An arginine on one of the target's helices faces a pair of aspartates on the starting binder, at one side of a site that also takes in a helical surface and an extended N-terminal segment. The target is an HU family DNA-binding protein from Streptomyces, and the binder is a nanobody.

Target sequence: MTTHVQPKTDLNKGELADALAAELGISRRQARLAVEGVFDLIARAVSAGHTVTISNFGSWRPEEKPARAARNPFTGERVQVPARGGMRWRTSPRLREHLRDGTAATIRKHPKGTLRAGGDVA

Starting nanobody: QVQLVESGGGLAKPGGSLRLSCVATGTIDDIVVAGWYRQAPGKDRELVAEILGTSFVNYADSVKGRFTISRDDAKNAVYLQMSDLKSEDTAVYYCNIKSAGDSLPPGAYYDYWGQGTRVTVSS

Numbering runs sequentially along each chain, not by an antibody scheme. All structures are computed, and each outcome comes from comparing predicted interfaces rather than from measurement. Every round makes its swaps in the template, the best nanobody so far.

Round 1 combines p.Ser55Pro and p.Leu104Thr, and is predicted to impair binding. Ser55 in CDR2 only grazes the target around Pro7 and Glu15, while Leu104 in CDR3 rests on target Val121. Proline restricts the backbone and threonine offers less nonpolar surface, but the variant cannot be placed reliably, so neither cost is established.

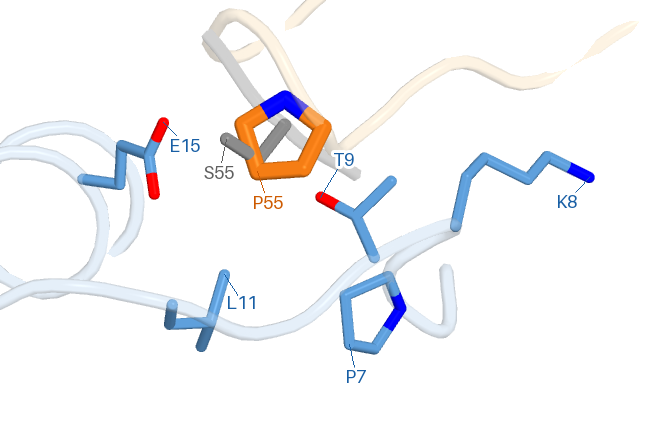
The p.Ser55Pro swap near target Pro7, Lys8 and Glu15, with the old side chain gray, the new one orange and target residues blue. Dashes in these pictures mark polar contacts in a single prediction; the discussion ignores those that don't recur across predictions.

In round 2, p.Thr54Ile with p.Gly107Val comes out behind in the prediction. Thr54 hydrogen-bonds to target Asp18, which an isoleucine side chain cannot do. Gly107 pairs its backbone with target Leu24 and Gly25, where a branched residue may fit poorly. The new binding mode is uncertain.

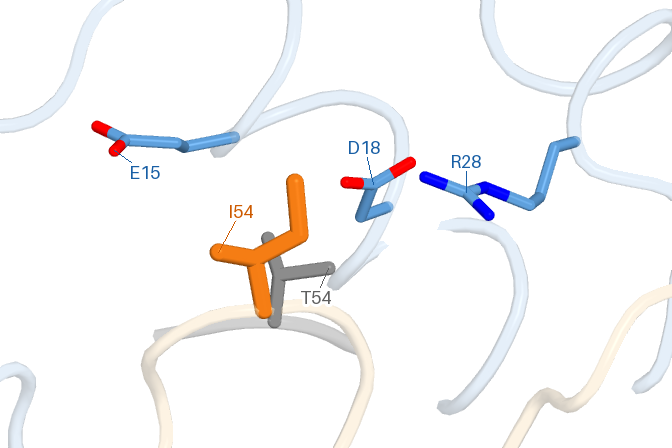
The p.Thr54Ile swap, laid onto the earlier pose, with target Glu15, Asp18 and Arg28.

Round 3 tries p.Asp30Glu and p.Val33Ile in CDR1, and the pair falls behind in the prediction. Asp30 hydrogen-bonds to the backbone of target Arg28, and Val33 touches target Ala22. Each swap adds just one carbon, and without a dependable model the contacts do not explain the result.

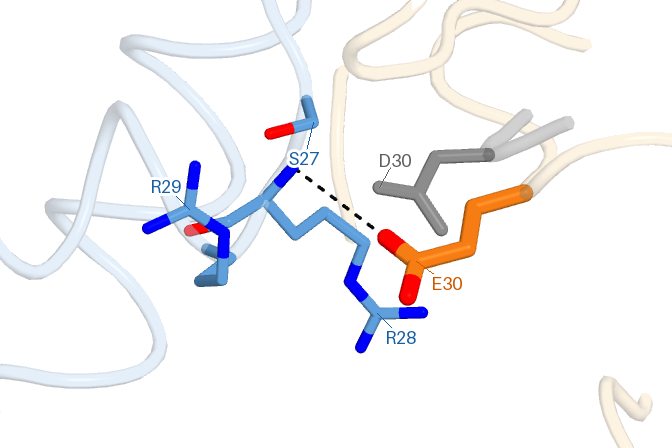
The p.Asp30Glu swap beside target Ser27, Arg28 and Arg29.

For round 4, p.Ile31Thr, p.Val33Ile and p.Tyr109Asp are together predicted to impair binding. Ile31 is marginal to the interface, but Tyr109 lies along target Leu115, Arg116 and Ala117, with hydrogen bonds to their stretch of backbone. Aspartate probably cannot cover that surface, though no trustworthy arrangement emerges.

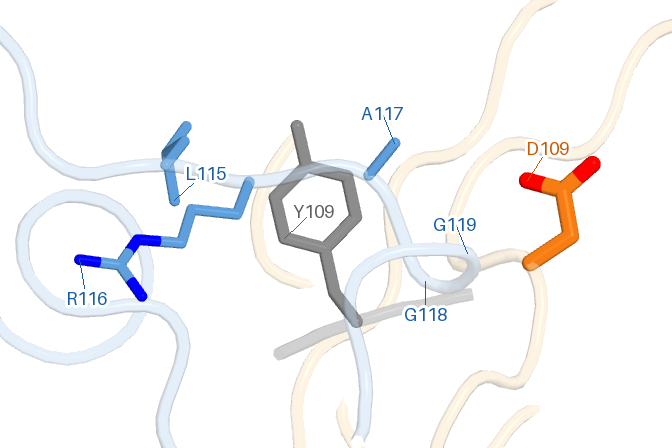
The p.Tyr109Asp swap, laid onto the earlier pose, with target Leu115, Arg116 and Ala117.

Round 5, p.Thr54Tyr plus p.Pro105Val, comes out behind in the prediction. Tyrosine holds its hydroxyl much farther out than threonine, perhaps beyond target Asp18. Pro105 only brushes target Gly25 but may help shape CDR3. The variant's position is unresolved.

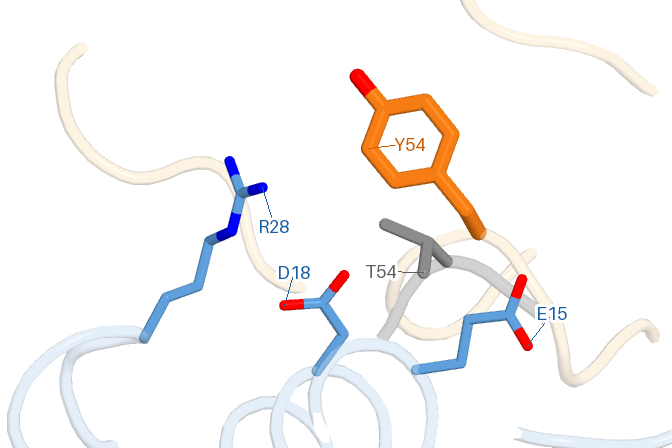
The p.Thr54Tyr swap with target Glu15, Asp18 and Arg28.

With p.Thr54Val, p.Phe56Lys and p.Tyr110Phe, round 6 is predicted to impair binding. Phe56 nestles among target Val5, Gln6, Pro7, Leu11 and Ala19, a largely nonpolar pocket that should suit a charged lysine poorly. Position 54 also loses its hydroxyl, while Tyr110 has no stable contact to lose. The complex is too uncertain to apportion blame.

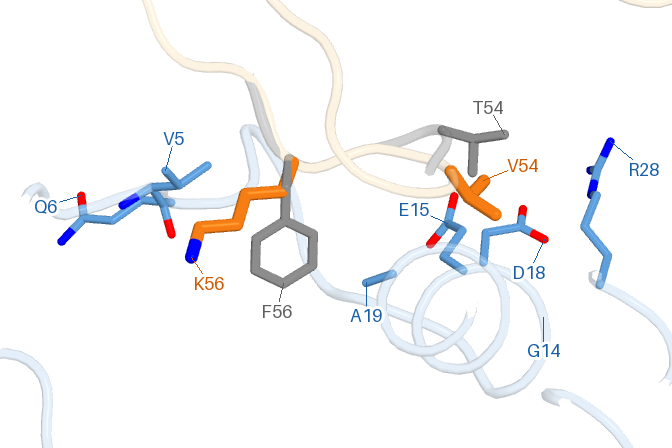
The p.Phe56Lys and p.Thr54Val swaps, laid onto the earlier pose, with target Val5, Asp18 and Ala19.

Round 7 brings p.Ala100Gly, p.Pro106Ile and p.Tyr109Glu, and the prediction puts it behind the template. Ala100 and Pro106 both lean on target Ile26. Removing a methyl, a proline ring and an aromatic ring may loosen CDR3, for the nanobody finds no convincing placement.

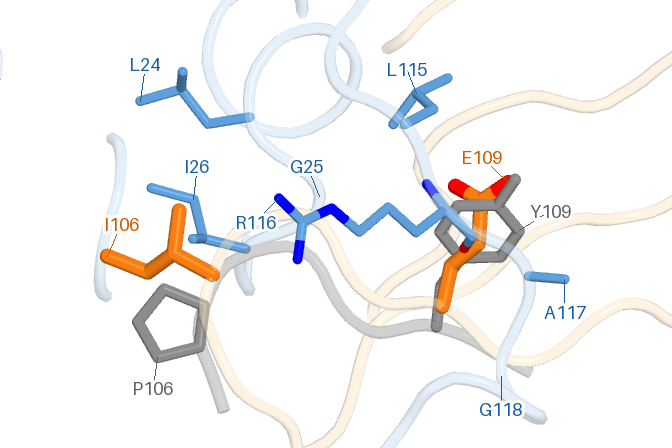
The p.Tyr109Glu and p.Pro106Ile swaps, laid onto the earlier pose, with target Ile26, Leu115 and Arg116.

In round 8, p.Gly53Arg and p.Leu104Asn are predicted to impair binding. Gly53 skims target Asp18, Ala19 and Ala22, possibly leaving little room for arginine, and polar asparagine replaces the leucine against target Val121. The modelled geometry is again unreliable.

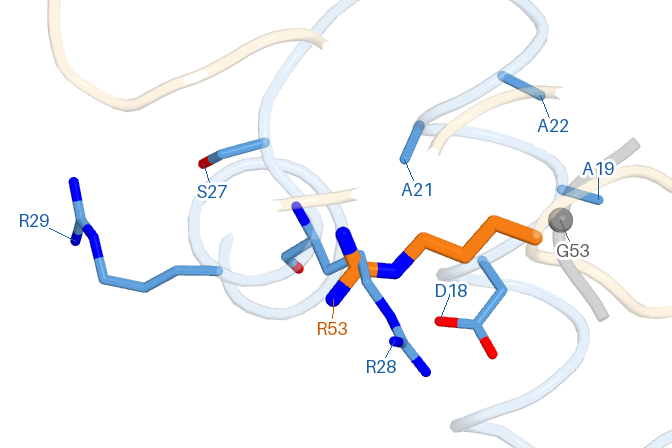
The p.Gly53Arg swap, laid onto the earlier pose, with target Asp18, Ala19 and Ala22.

Round 9 pairs p.Ser55Trp with p.Tyr110Ile and comes out behind in the prediction. Neither original residue holds the target firmly, and the variant has no well-defined placement. Crowding by tryptophan is conceivable, but the contacts give no clear reason.

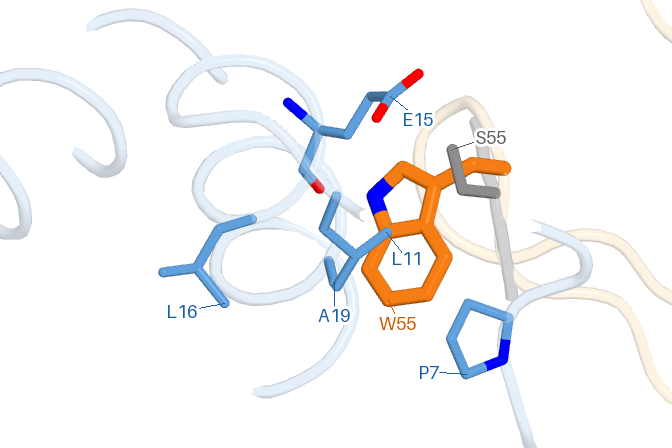
The p.Ser55Trp swap, laid onto the earlier pose, with target Pro7, Leu11 and Glu15.

Round 10, p.Phe56Trp with p.Asn58Gly, is predicted to improve binding and becomes the template. Trp56 keeps the phenylalanine's partners, reaches target Leu16 and hydrogen-bonds to the backbone of target Glu15. A larger ring with an NH donor plausibly fills the pocket better. Gly58 gives up most of the asparagine's contact with target Val5.

The nanobody also shifts: its Glu50 meets target Val5, its Leu52 gains target Ala19 and Ala22, and its Thr54 leaves target Asp18. Either swap could contribute to the gain.

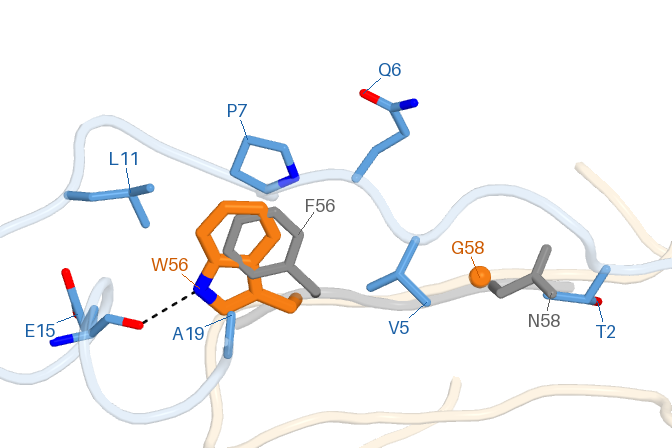
The p.Phe56Trp and p.Asn58Gly swaps with target Val5, Pro7, Leu11 and Glu15.

In round 11, p.Leu52Phe and p.Gly58Ile are predicted to impair binding severely. Leu52 bridges target Val5 and the helix, while Gly58 passes close to target His4 and Val5. Added bulk in that narrow approach might disturb the fit, but the model is too doubtful to separate the swaps.

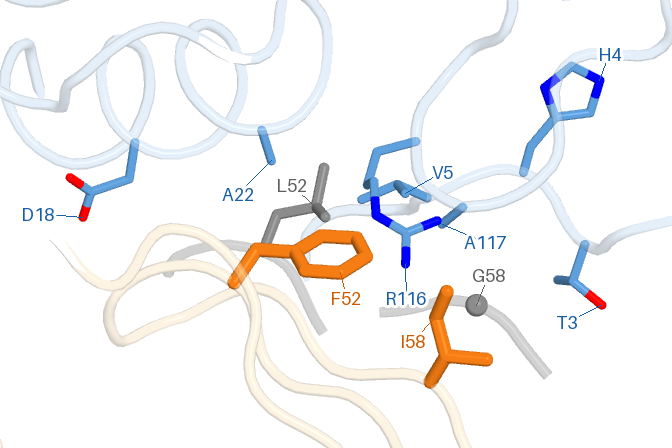
The p.Leu52Phe and p.Gly58Ile swaps with target His4, Val5 and Ala22.

Round 12 introduces p.Asp30Gly and p.Val57Lys, and comes out far behind in the prediction. Glycine removes the side chain that engages target Arg28. Val57 pairs its backbone with target Gln6 and lies against target Lys8, where another lysine could be repelled. No credible complex is available to check this.

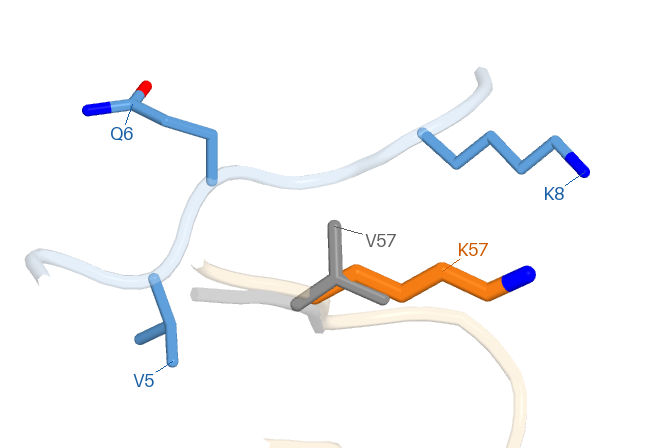
The p.Val57Lys swap with target Val5, Gln6 and Lys8.

Round 13 combines p.Val33Ile, p.Ser55Val and p.Val57Pro, comes out ahead in the prediction, and supplies the new template. Val55 retains the backbone hydrogen bond that Ser55 makes with target Lys8, and trades a hydrogen bond to target Glu15 for packing against Lys8, Thr9 and Glu15. Pro57 preserves the backbone link to target Gln6 and may stiffen this stretch. Ile33 still touches target Ala22, so isoleucine is tolerated here despite rounds 3 and 4.

Elsewhere, binder Leu52 gains target Glu23, and binder Asp30 shifts its packing from target Arg28 to Ser27. That arginine loses both its salt bridge to framework Asp73 and its unfavorable proximity to framework Arg71.

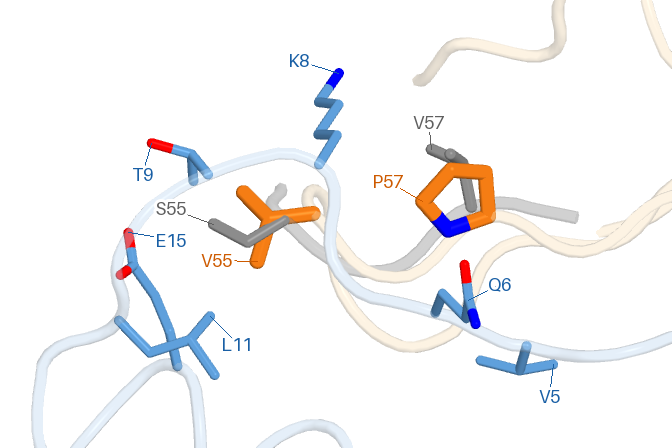
The p.Ser55Val and p.Val57Pro swaps with target Gln6, Lys8, Thr9 and Glu15.

For round 14, p.Gly58Thr with p.Gly107Arg is predicted to impair binding greatly. Both glycines lie close to the target, Gly58 by Thr3 to Val5, and Gly107 bonded to the backbone of Leu24, Gly25 and Gly118. Side chains may be hard to accommodate, although the variant's placement remains unsettled.

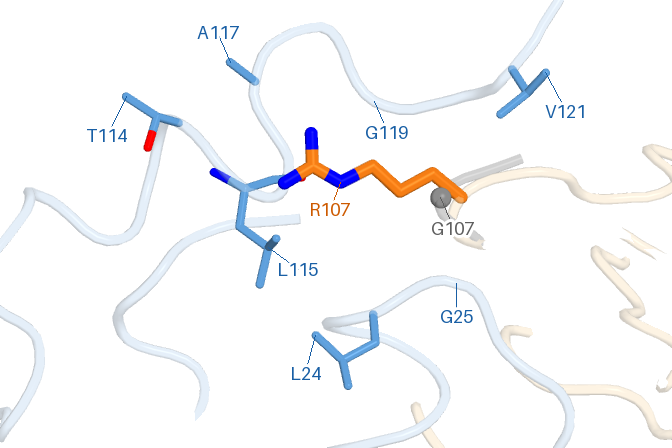
The p.Gly107Arg swap with target Leu24, Gly25 and Ala117.

Round 15, p.Leu52Val plus p.Tyr110Phe, lands far behind in the prediction. The shorter Val52 keeps target Ala22 but loses Val5, Ala19 and Glu23, and a salt bridge from binder Glu50 to target Arg116 disappears. Position 110 has no persistent contact before or after, making lost reach at 52 the likelier cause.

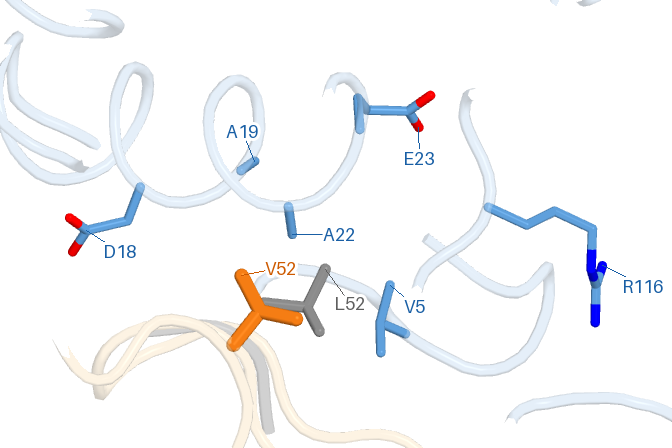
The p.Leu52Val swap with target Val5, Ala19, Ala22 and Glu23.

In round 16, p.Leu52Trp and p.Tyr109Phe are predicted to improve binding, and both enter the template. Trp52 spans the same target residues as leucine, perhaps covering them more fully. Phe109 stays against target Gly25, where the tyrosine has come to lie, but lacks its hydrogen bond to the backbone of target Ala22. Binder Asp30 regains packing with target Arg28.

The salt bridge from binder Glu50 to target Arg116 is lost here too, so it appears dispensable. The result also argues against ring bulk at 52 as the sole problem in round 11.

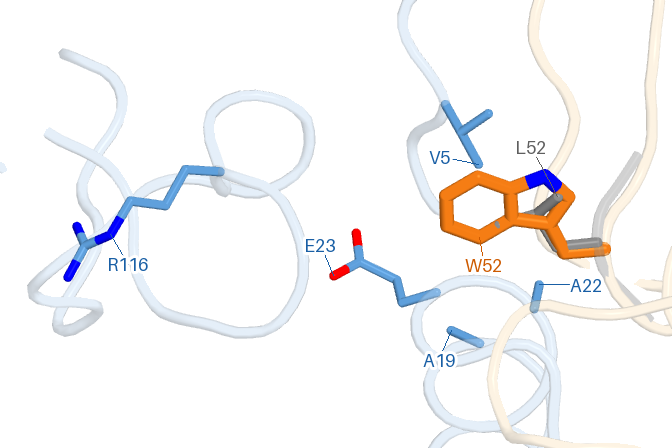
The p.Leu52Trp swap with target Val5, Ala19, Ala22 and Glu23.

Round 17 makes p.Trp56Phe and p.Gly107Arg, and comes out far behind in the prediction. Phe56 loses target Leu16 and the hydrogen bond to target Glu15. Arg107 keeps the backbone pairing with target Leu24 and Gly25 but brings its positive charge near target Arg108. Binder Glu50 also loses a hydrogen bond to target Thr3. Poorer pocket filling and repulsion may both matter.

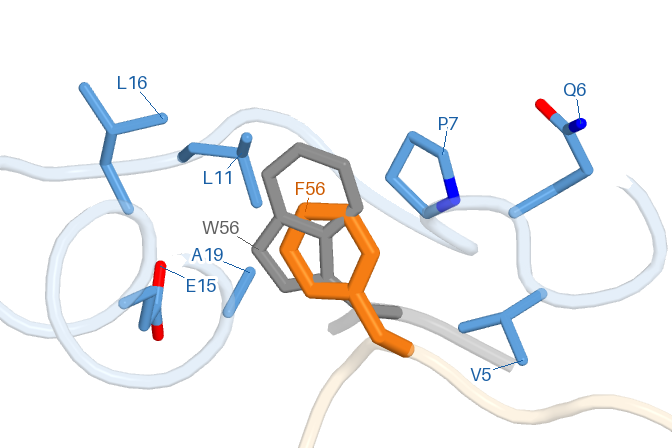
The p.Trp56Phe swap with target Leu11, Glu15, Leu16 and Ala19.

The best design overall is that of round 16, carrying p.Val33Ile, p.Leu52Trp, p.Ser55Val, p.Phe56Trp, p.Val57Pro, p.Asn58Gly and p.Tyr109Phe. It comes out far ahead of the start in the prediction, with moderate confidence in its interface.

Final nanobody: QVQLVESGGGLAKPGGSLRLSCVATGTIDDIVIAGWYRQAPGKDRELVAEIWGTVWPGYADSVKGRFTISRDDAKNAVYLQMSDLKSEDTAVYYCNIKSAGDSLPPGAFYDYWGQGTRVTVSS

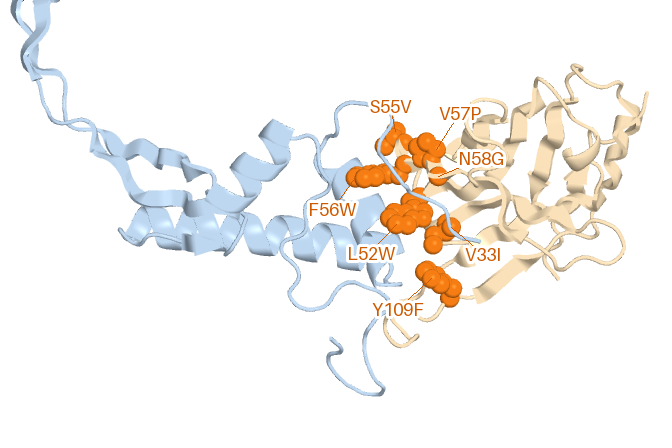
The final complex, with the target pale blue, the binder pale orange and side chains that differ from the start as orange spheres.

The predictions favor a binder whose CDR2 fills the space between the target's N-terminal segment and helix, though no swap is tested alone. They favor tryptophan at 56, for the pocket around target Pro7, Leu11 and Leu16, and at 52, spanning target Val5 to Glu23. Compact, nonpolar Val55 and Pro57 suit the backbone pairing with target Lys8 and Gln6, with glycine at 58 leaving room.

Around this core, the favored design keeps binder Asp30 and Asp73 at target Arg28, and binder Asp102 at target Ser27 and Arg29. Its Ala100 and Pro106 meet target Ile26, while its Gly107 and Phe109 lie against target Gly25. The predictions discourage shortening residue 52, adding a side chain at 58 or 107, and placing positive charge in the pocket at 56 or beside the target's basic residues.